The binder covers the exposed edge of a β-sheet and the largely hydrophobic face beside it, bordered by loops and a short stretch of helix. This surface belongs to a UbiC transcription regulator-associated domain-containing protein from Rhodovulum sulfidophilum, and the sequence used may be just one domain of that protein. Nothing here was measured at the bench: every structure and every effect on binding is a computed prediction.

Target sequence: MLREIAPPPGPVAARLHLSGGETMLHVQSLHLADGAPHMFEDRWIVVDTVPAITGADLTRLSPNEWLVRESPYTHGTMEFQAVAAGAAAGPLACAPTDPVLSILRITWMHEAAITHVQEYFTPAFRMGLEL

Starting minibinder, 66 residues: GDTVVWTATAQVDKDEPSVRAAARLIIDYFERTDAGEGWELVIRKVEPDADDNGKVTVTIEAERRR

Structure prediction before any mutation:
């Protein structure tokens, strides 16, 4: 699991309507199911919006569990896409060209951005019903 | 705030089975998310992708009181 303080990448800053010099907490997590990779999470948290996050024990609560508990939000967006696994392929133990479900989630407290998370699910993952 | 709003989108093939599958995918995700009590979901629109690539974007809005 990666945890670091860094300014946001350009695409992240653009989606959060930030200038790009902001201090953010970058956390990457691999979630397992039955001992095998299930979902890889690449998360950026705006420290100015959620200053308590820098002292958070994310070994006891996942980043999402902590944020839901400690950082109320008023609005969120979710974007579901099929994408090539790319850089997530390593953690997911698949090929970079494998198509995977990816979900981009962003939350705000009014106009203040809270977090940007890109989730990547393994190629074998299915969600929902087949028709 | 006493109401939380999510806007969820999925880009799928321009056909009814794909649109229905996208809607179920989004609904299933909300049902699996431990983000609170029951969500009320509304399909807002189904629009062609601006790039005219044979796809549509399904938009669902979900609301919940907290």
């Amino acid at each position: 699991m990666l945890r670091e303080i860094a300014p946001p990448p350009g695409p992240v800053a653009a989606r959060l309507h930030l200038s790009g010099g902001e201090t953010m907490l970058h956390v990457q997590s691999l979630h397992l199911a039955d001992g095998a990779p299930h979902m890889f999470e690449d998360r950026w948290i705006v420290v100015d919006t959620v200053p308590a996050i820098t002292g958070a024990d994310l070994t006891r609560l996942s980043p999402n569990e902590w944020l839901v508990r400690e950082s109320p939000y008023t609005h969120g967006t979710m974007e579901f896409q099929a994408v090539a696994a790319g850089a997530a392929a390593g953690p997911l133990a698949c090929a970079p060209t494998d198509p995977v479900l990816s979900i981009l989630r962003i939350t705000w407290m009014h106009e203040a951005a809270i977090t940007h998370v890109q989730e990547y699910f393994t190629p074998a993952f299915r969600m929902g019903l087949e028709l | 705030g006493d109401t939380v709003v999510w806007t969820a989108t999925a880009q799928v093939d321009k056909d009814e089975p794909s649109v229905r599958a996208a809607a179920r995918l989004i609904i299933d995700y909300f049902e699996r998310t431990d983000a609170g009590e029951g969500w009320e979901l509304v399909i807002r629109k189904v629009e062609p992708d601006a790039d005219d690539n044979g796809k549509v974007t399904v938009t669902i809005e979900a609301e919940r009181r907290r």

In the starting model, the binder's first strand runs along the target's edge strand, with binder Val5, Thr7 and Thr9 making backbone hydrogen bonds to target Thr74, Gly76, Met78 and Phe80. The binder's helix lies over the adjoining face. Mutations are always in the binder, and each design is compared with the baseline, the best design up to that point.

## Design 1: A8V

A8V has a strongly negative predicted effect. Ala8, on the binder's first strand, packs against target Met78, and with valine there the model finds no reliable placement for the binder. Valine generally suits a strand, so a likelier problem is space: its branched side chain may not fit where a methyl group did.

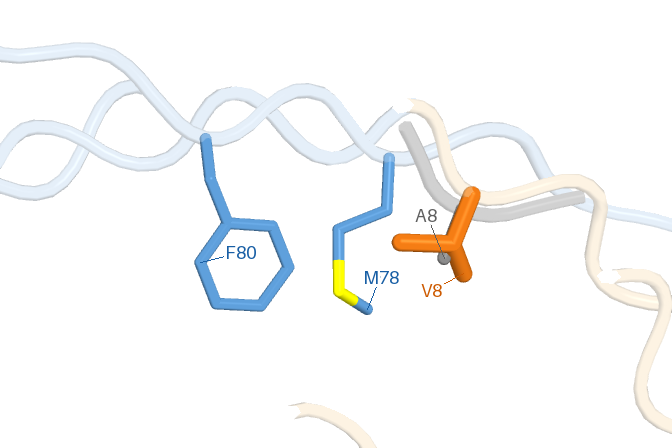
A8V near target Met78 and Phe80, with the old side chain in gray, the new one in orange and target residues in blue. Here and below, any dashes link polar atoms that lie close in one sampled model; the text goes by what most predictions agree on, which may be fewer bonds.

## Design 2: R24M

With R24M, the modelled interaction is essentially unchanged. Arg24, in the binder's helix, only grazes target Gly128 and Leu129, and methionine makes no consistent contact. Binder Leu25 picks up packing against target Leu129, while binder Trp6 loses its hydrogen bond to target Tyr73. The positive charge seems dispensable here.

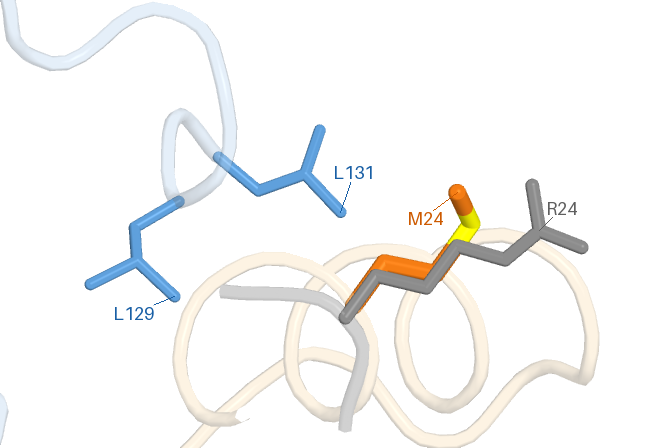
R24M near target Leu129 and Leu131.

## Design 3: R20Y

R20Y makes the modelled interaction much weaker. Binder Arg20, earlier in the same helix, packs against target Leu131, and the tyrosine version has no trustworthy bound structure. Arginine can lay its flexible carbon chain on a leucine while keeping its charge in water. A rigid ring may be unable to adopt that arrangement, though this small contact hardly explains so large a loss.

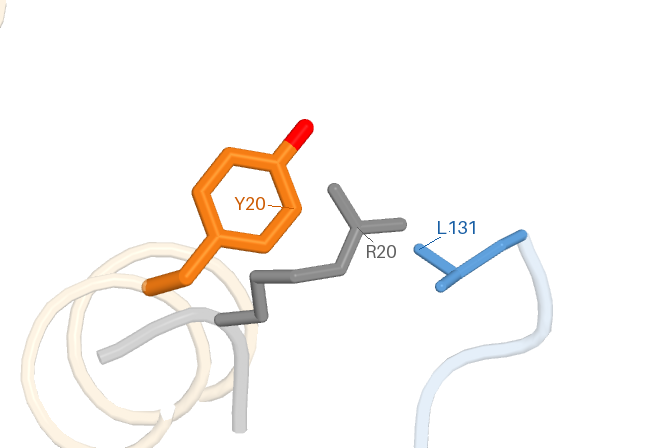
R20Y beside target Leu131.

## Design 4: W6N

The predicted effect of W6N is negative. Trp6, on the binder's first strand, hydrogen-bonds to target Tyr73 and spreads over Tyr73, Gly76, Thr77, Met78 and Thr107. Asparagine retains a hydrogen bond to Tyr73 but packs only against Gly76. Since the polar contact survives, the lost nonpolar coverage is the likely cost.

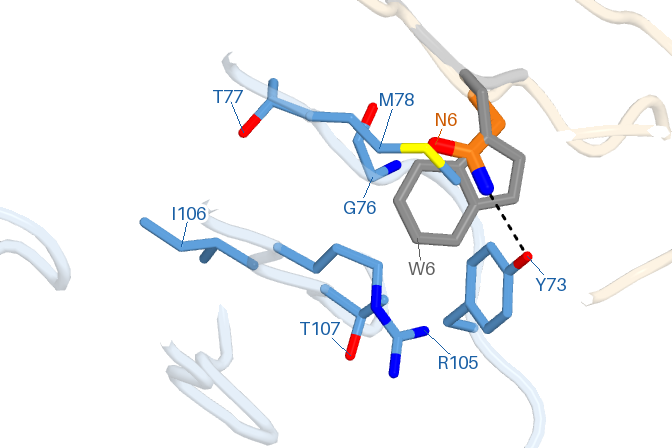
W6N with target Tyr73, Gly76, Thr77, Met78 and Thr107 among the residues around it.

## Design 5: A10G

A10G weakens the modelled interaction. Binder Ala10, further along the first strand, just brushes target Phe80, yet with glycine the binder can no longer be placed with confidence. Glycine adds backbone freedom and forms strands poorly, so it may loosen the segment that pairs with the target.

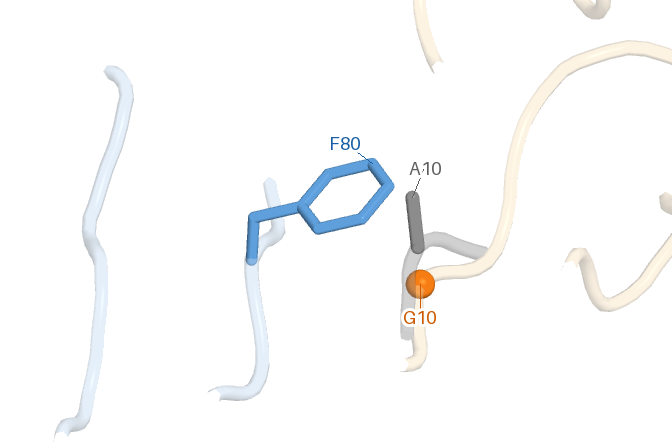
A10G near target Phe80.

## Design 6: Y29L

For Y29L, the predicted effect is sharply negative. Tyr29 reaches from the binder's helix to pack against target Met78, Phe80, Ile103, Arg105 and Met127, and it hydrogen-bonds to Arg105. Leucine yields no dependable complex. It is hydrophobic but shorter, with neither a flat ring nor a hydroxyl, so it probably cannot serve a site that combines greasy walls with a polar end.

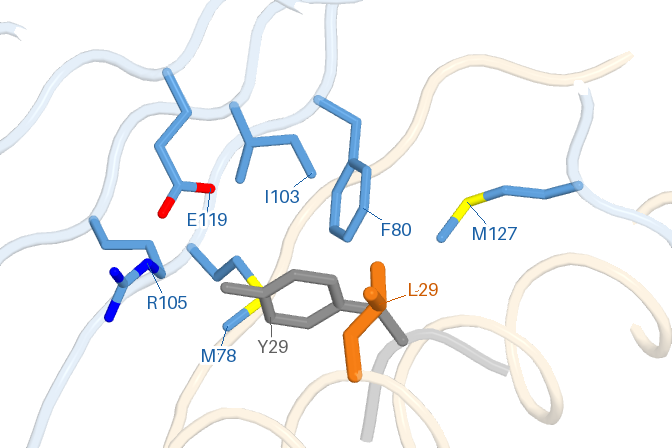
Y29L among target Met78, Phe80, Ile103, Arg105, Glu119 and Met127.

## Design 7: R24L

R24L leaves the modelled interaction about where it was. The faint contact of binder Arg24 with target Gly128 and Leu129 disappears, and leucine forms no lasting replacement. Like methionine, it suits a helix, and the two results suggest that this position contributes little to the interface.

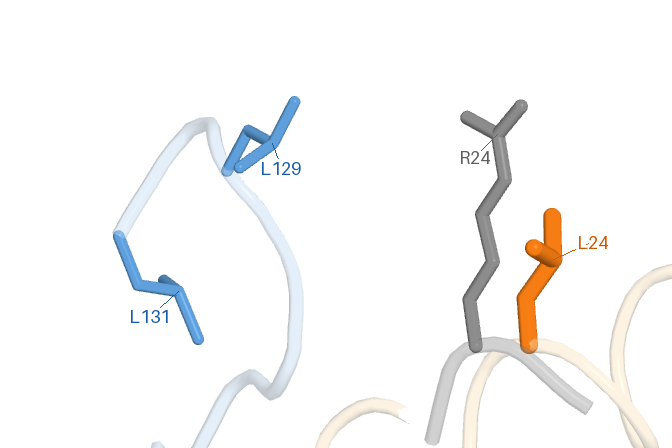
R24L near target Leu129 and Leu131.

## Design 8: V4F and Y29F

Together, V4F and Y29F make the modelled interaction far weaker. In the baseline, binder Val4 on the first strand packs against target Tyr73, and binder Tyr29 hydrogen-bonds to target Arg105 from its hydrophobic site. The double mutant has no credible bound arrangement. Losing the hydroxyl could be responsible, as could crowding by a ring at position 4; this design cannot separate them.

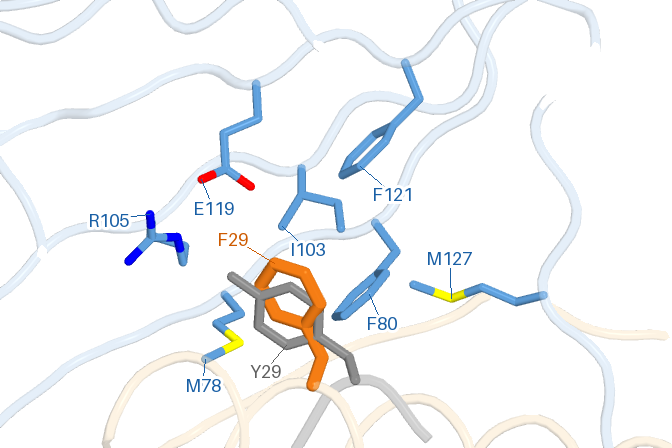
Y29F surrounded by target residues including Met78, Phe80, Arg105 and Glu119.

## Design 9: D34F

D34F has a positive predicted effect. Asp34, at the end of the binder's helix, has no regular contact with the target, whereas phenylalanine packs against target Met78. Binder Trp6 also gains packing against target Arg105, and binder Leu25 against target Leu129. Replacing an unengaged charge with an aromatic ring plausibly extends the hydrophobic interface. D34F is carried forward in the new baseline.

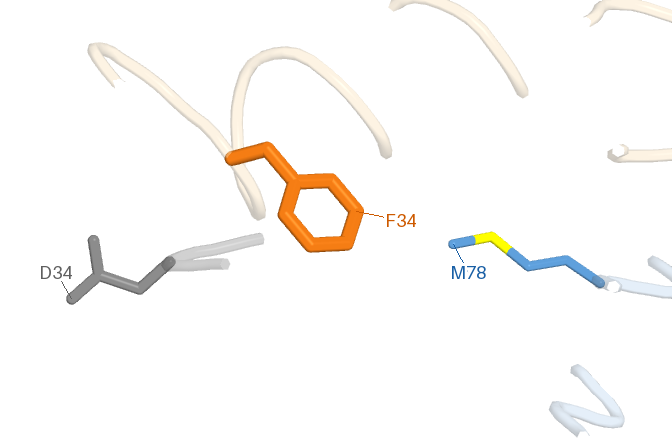
D34F near target Met78, with the old binder laid onto the new pose.

## Design 10: W39V

With W39V, the modelled interaction gets weaker. Trp39, in the binder loop after the helix, only skims target Tyr73, and valine has no stable contact. Elsewhere, binder Trp6 loses its packing against target Arg105, and binder Thr9 loses a hydrogen bond to the backbone of target Met78. The large ring may therefore help hold the binder's interface residues in position.

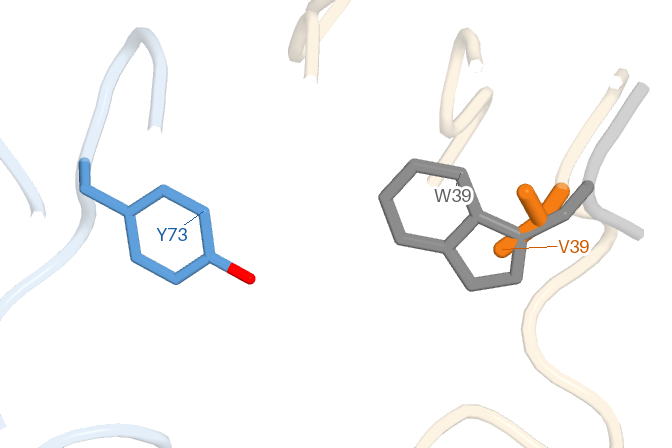
W39V near target Tyr73.

## Design 11: V5P and R66K

The predicted effect of V5P with R66K is negative. Binder Val5 pairs its backbone with target Thr74 and Gly76. Proline keeps the Gly76 bond and packs against target His75, but the Thr74 bond is gone, as expected of a residue with no backbone NH. At the binder's C-terminus, neither Arg66 in this baseline nor lysine holds a contact. Target Tyr73 gains a hydrogen bond from binder Arg64 and loses the one from binder Trp6. Broken strand pairing is the more plausible cause, although neither mutation is tested alone.

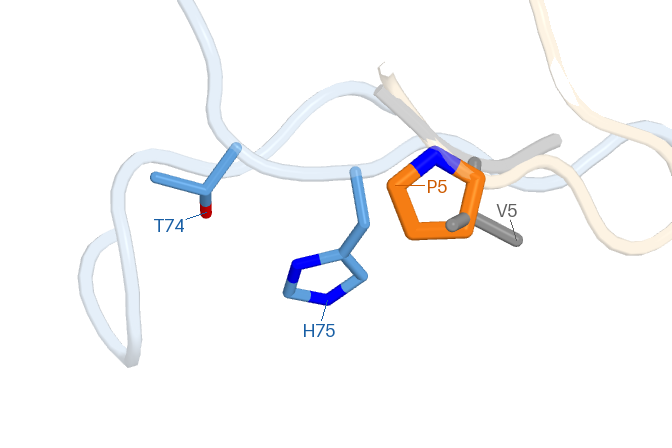
V5P beside target Thr74 and His75.

## Design 12: V5I and W6F

V5I and W6F together strengthen the modelled interaction. On the binder's first strand, isoleucine, branched like valine, preserves the backbone bonds to target Thr74 and Gly76. Binder Phe6 gives up tryptophan's hydrogen bond to target Tyr73 and its packing against Thr77 and Arg105, but it still covers Tyr73, Gly76, Met78 and Thr107, and adds His75.

The helix contacts shift too. Binder Tyr29 now packs against target Glu119, binder Thr33 makes a backbone hydrogen bond to target Asn64, and binder Phe34 reaches target Val68. Binder Thr9 loses a hydrogen bond to the target Met78 backbone, and binder Leu25 leaves target Leu129. A smaller ring may let the helix settle differently, but the credit belongs to the pair, and both mutations join the baseline.

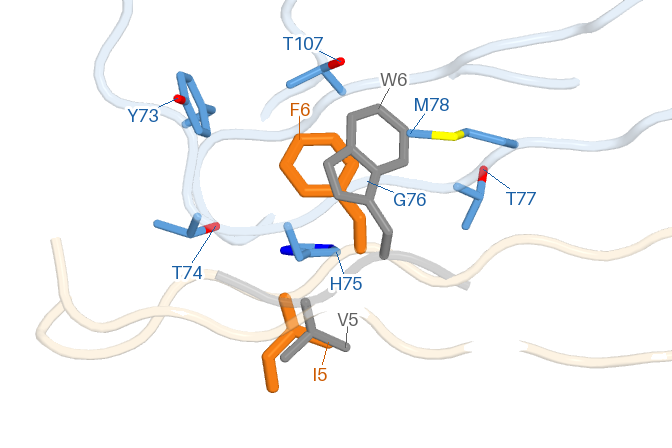
V5I and W6F along target Tyr73 to Met78, with Thr107 nearby.

## Design 13: F6R and R66S

Combining F6R with R66S gives a strongly negative predicted effect. Binder Phe6 had covered the target's edge strand and Thr107. Binder Arg66, in the current baseline, packs against target Tyr73 and hydrogen-bonds to it and to the Ser71 backbone. With both replaced, no convincing complex emerges. Burying a charge at position 6 would be costly, consistent with asparagine's result there, but the shortened terminal side chain may also contribute.

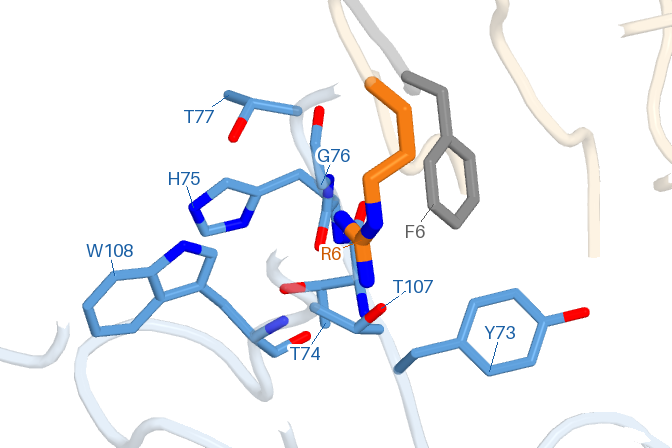
F6R near target Tyr73 to Thr77, Thr107 and Trp108, with the variant laid onto the earlier design's pose.

## Design 14: T3S and A35V

The modelled interaction gets weaker with T3S and A35V. Early in the binder's first strand, serine grazes target Thr74 just as Thr3 did. In the loop after the helix, valine loses the light touch of binder Ala35 on target Val68. Binder Val4 gains packing against target Thr74, while binder Arg66 lets go of target Ser71 and Tyr73. These peripheral changes do not show which mutation is responsible.

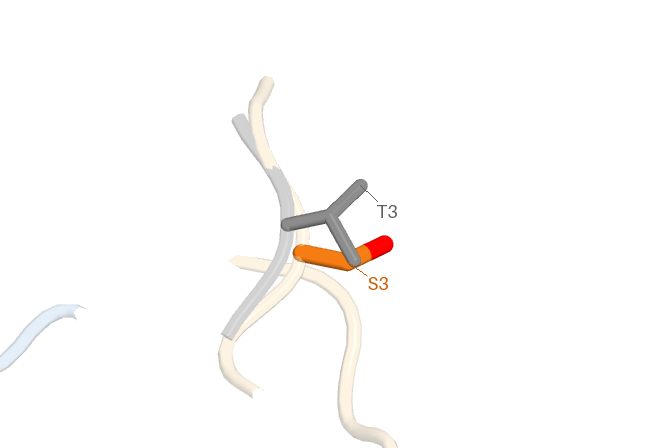
T3S, with no target residue close enough to be drawn.

## Design 15: A22P and L25H

A22P plus L25H leaves the modelled interaction much weaker. Both lie in the binder's helix, where Ala22 brushes target Leu129 and Leu25 packs against target Phe80, Leu101 and Met127. The model cannot settle on a bound position for this variant. Proline can disrupt a helix, and histidine brings polar atoms into a hydrophobic patch, so either or both could be at fault.

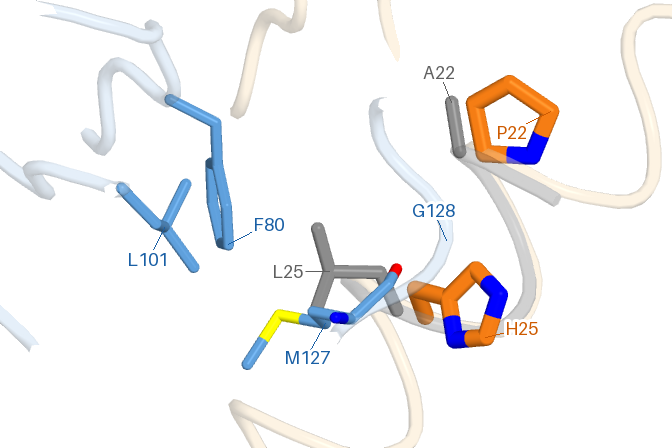
A22P and L25H near target Phe80, Leu101, Met127 and Gly128.

## Design 16: E37P

For E37P, the predicted effect is negative. Neither Glu37 nor proline in this binder loop makes a persistent target contact, though binder Arg66 loses its hydrogen bond to target Tyr73. Proline may restrict the loop's shape, but the contacts offer little explanation.

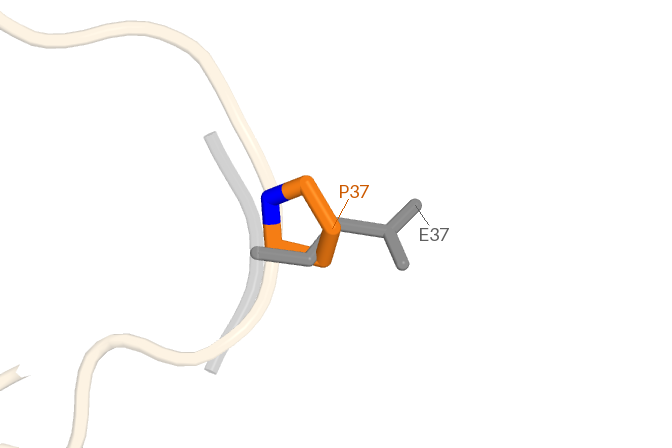
E37P, with no target residue near enough to be drawn.

## Design 17: D52E

With D52E, the modelled interaction gets stronger. Position 52 sits in a binder loop, and neither acidic side chain engages the target. Binder Phe34 moves from target Met78 to Tyr73 and Thr107, and binder Val4 adds packing against target Thr74. Binder Arg66 loses its hydrogen bonds to target Ser71 and Tyr73, so their loss in earlier designs need not explain those outcomes. How lengthening this side chain causes the shift is unclear. D52E is kept.

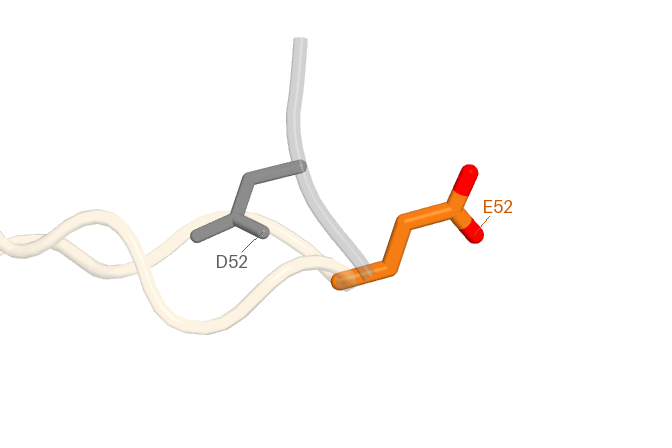
D52E, with the old binder laid onto the new pose and no target residue close enough to be drawn.

## The final design

Design 17 is the best overall, carrying V5I, W6F, D34F and D52E. Its modelled interaction is much stronger than that of the starting design, and its interface is predicted with confidence.

Final sequence: GDTVIFTATAQVDKDEPSVRAAARLIIDYFERTFAGEGWELVIRKVEPDADENGKVTVTIEAERRR

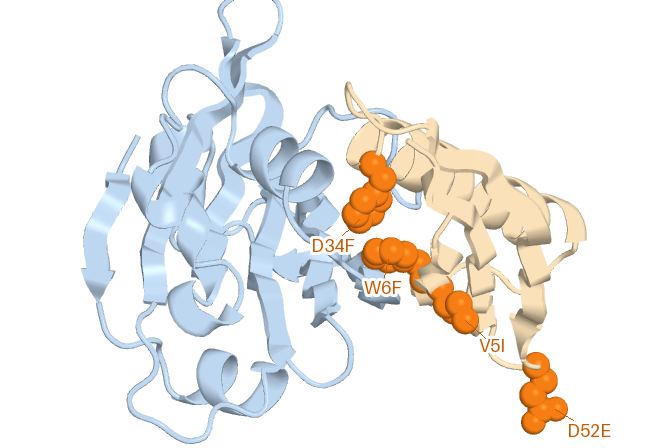
The final complex, with the target in pale blue, the binder in pale orange and side chains that differ from the start as orange spheres.

## What this target wants

The predictions favor a binder strand whose backbone, at positions 5, 7 and 9, pairs with target Thr74 through Phe80. Along that strand they favor a branched residue at 5, an aromatic ring at 6, and alanine over valine at 8 and over glycine at 10.

On the helix, they favor tyrosine at 29, packed among target Met78, Phe80, Ile103 and Met127 and hydrogen-bonded to Arg105 and Glu119. Phenylalanine at 34 covers target Val68, Tyr73, Arg105 and Thr107, while binder Leu25, Ile26 and Phe30 supply further hydrophobic packing. At the rim, binder Trp39 and Arg64 hydrogen-bond to the target segment from Val68 to Tyr73. Position 24 tolerates methionine or leucine, Arg20 is preferred to tyrosine, and glutamate is favored at 52 for reasons the contacts leave open.

The models argue against shrinking Tyr29 or Trp39, putting polar or charged side chains on the hydrophobic patches, and placing proline in the pairing strand, the helix or the loop after it. Several of these cautions rest on paired mutations and are correspondingly less certain.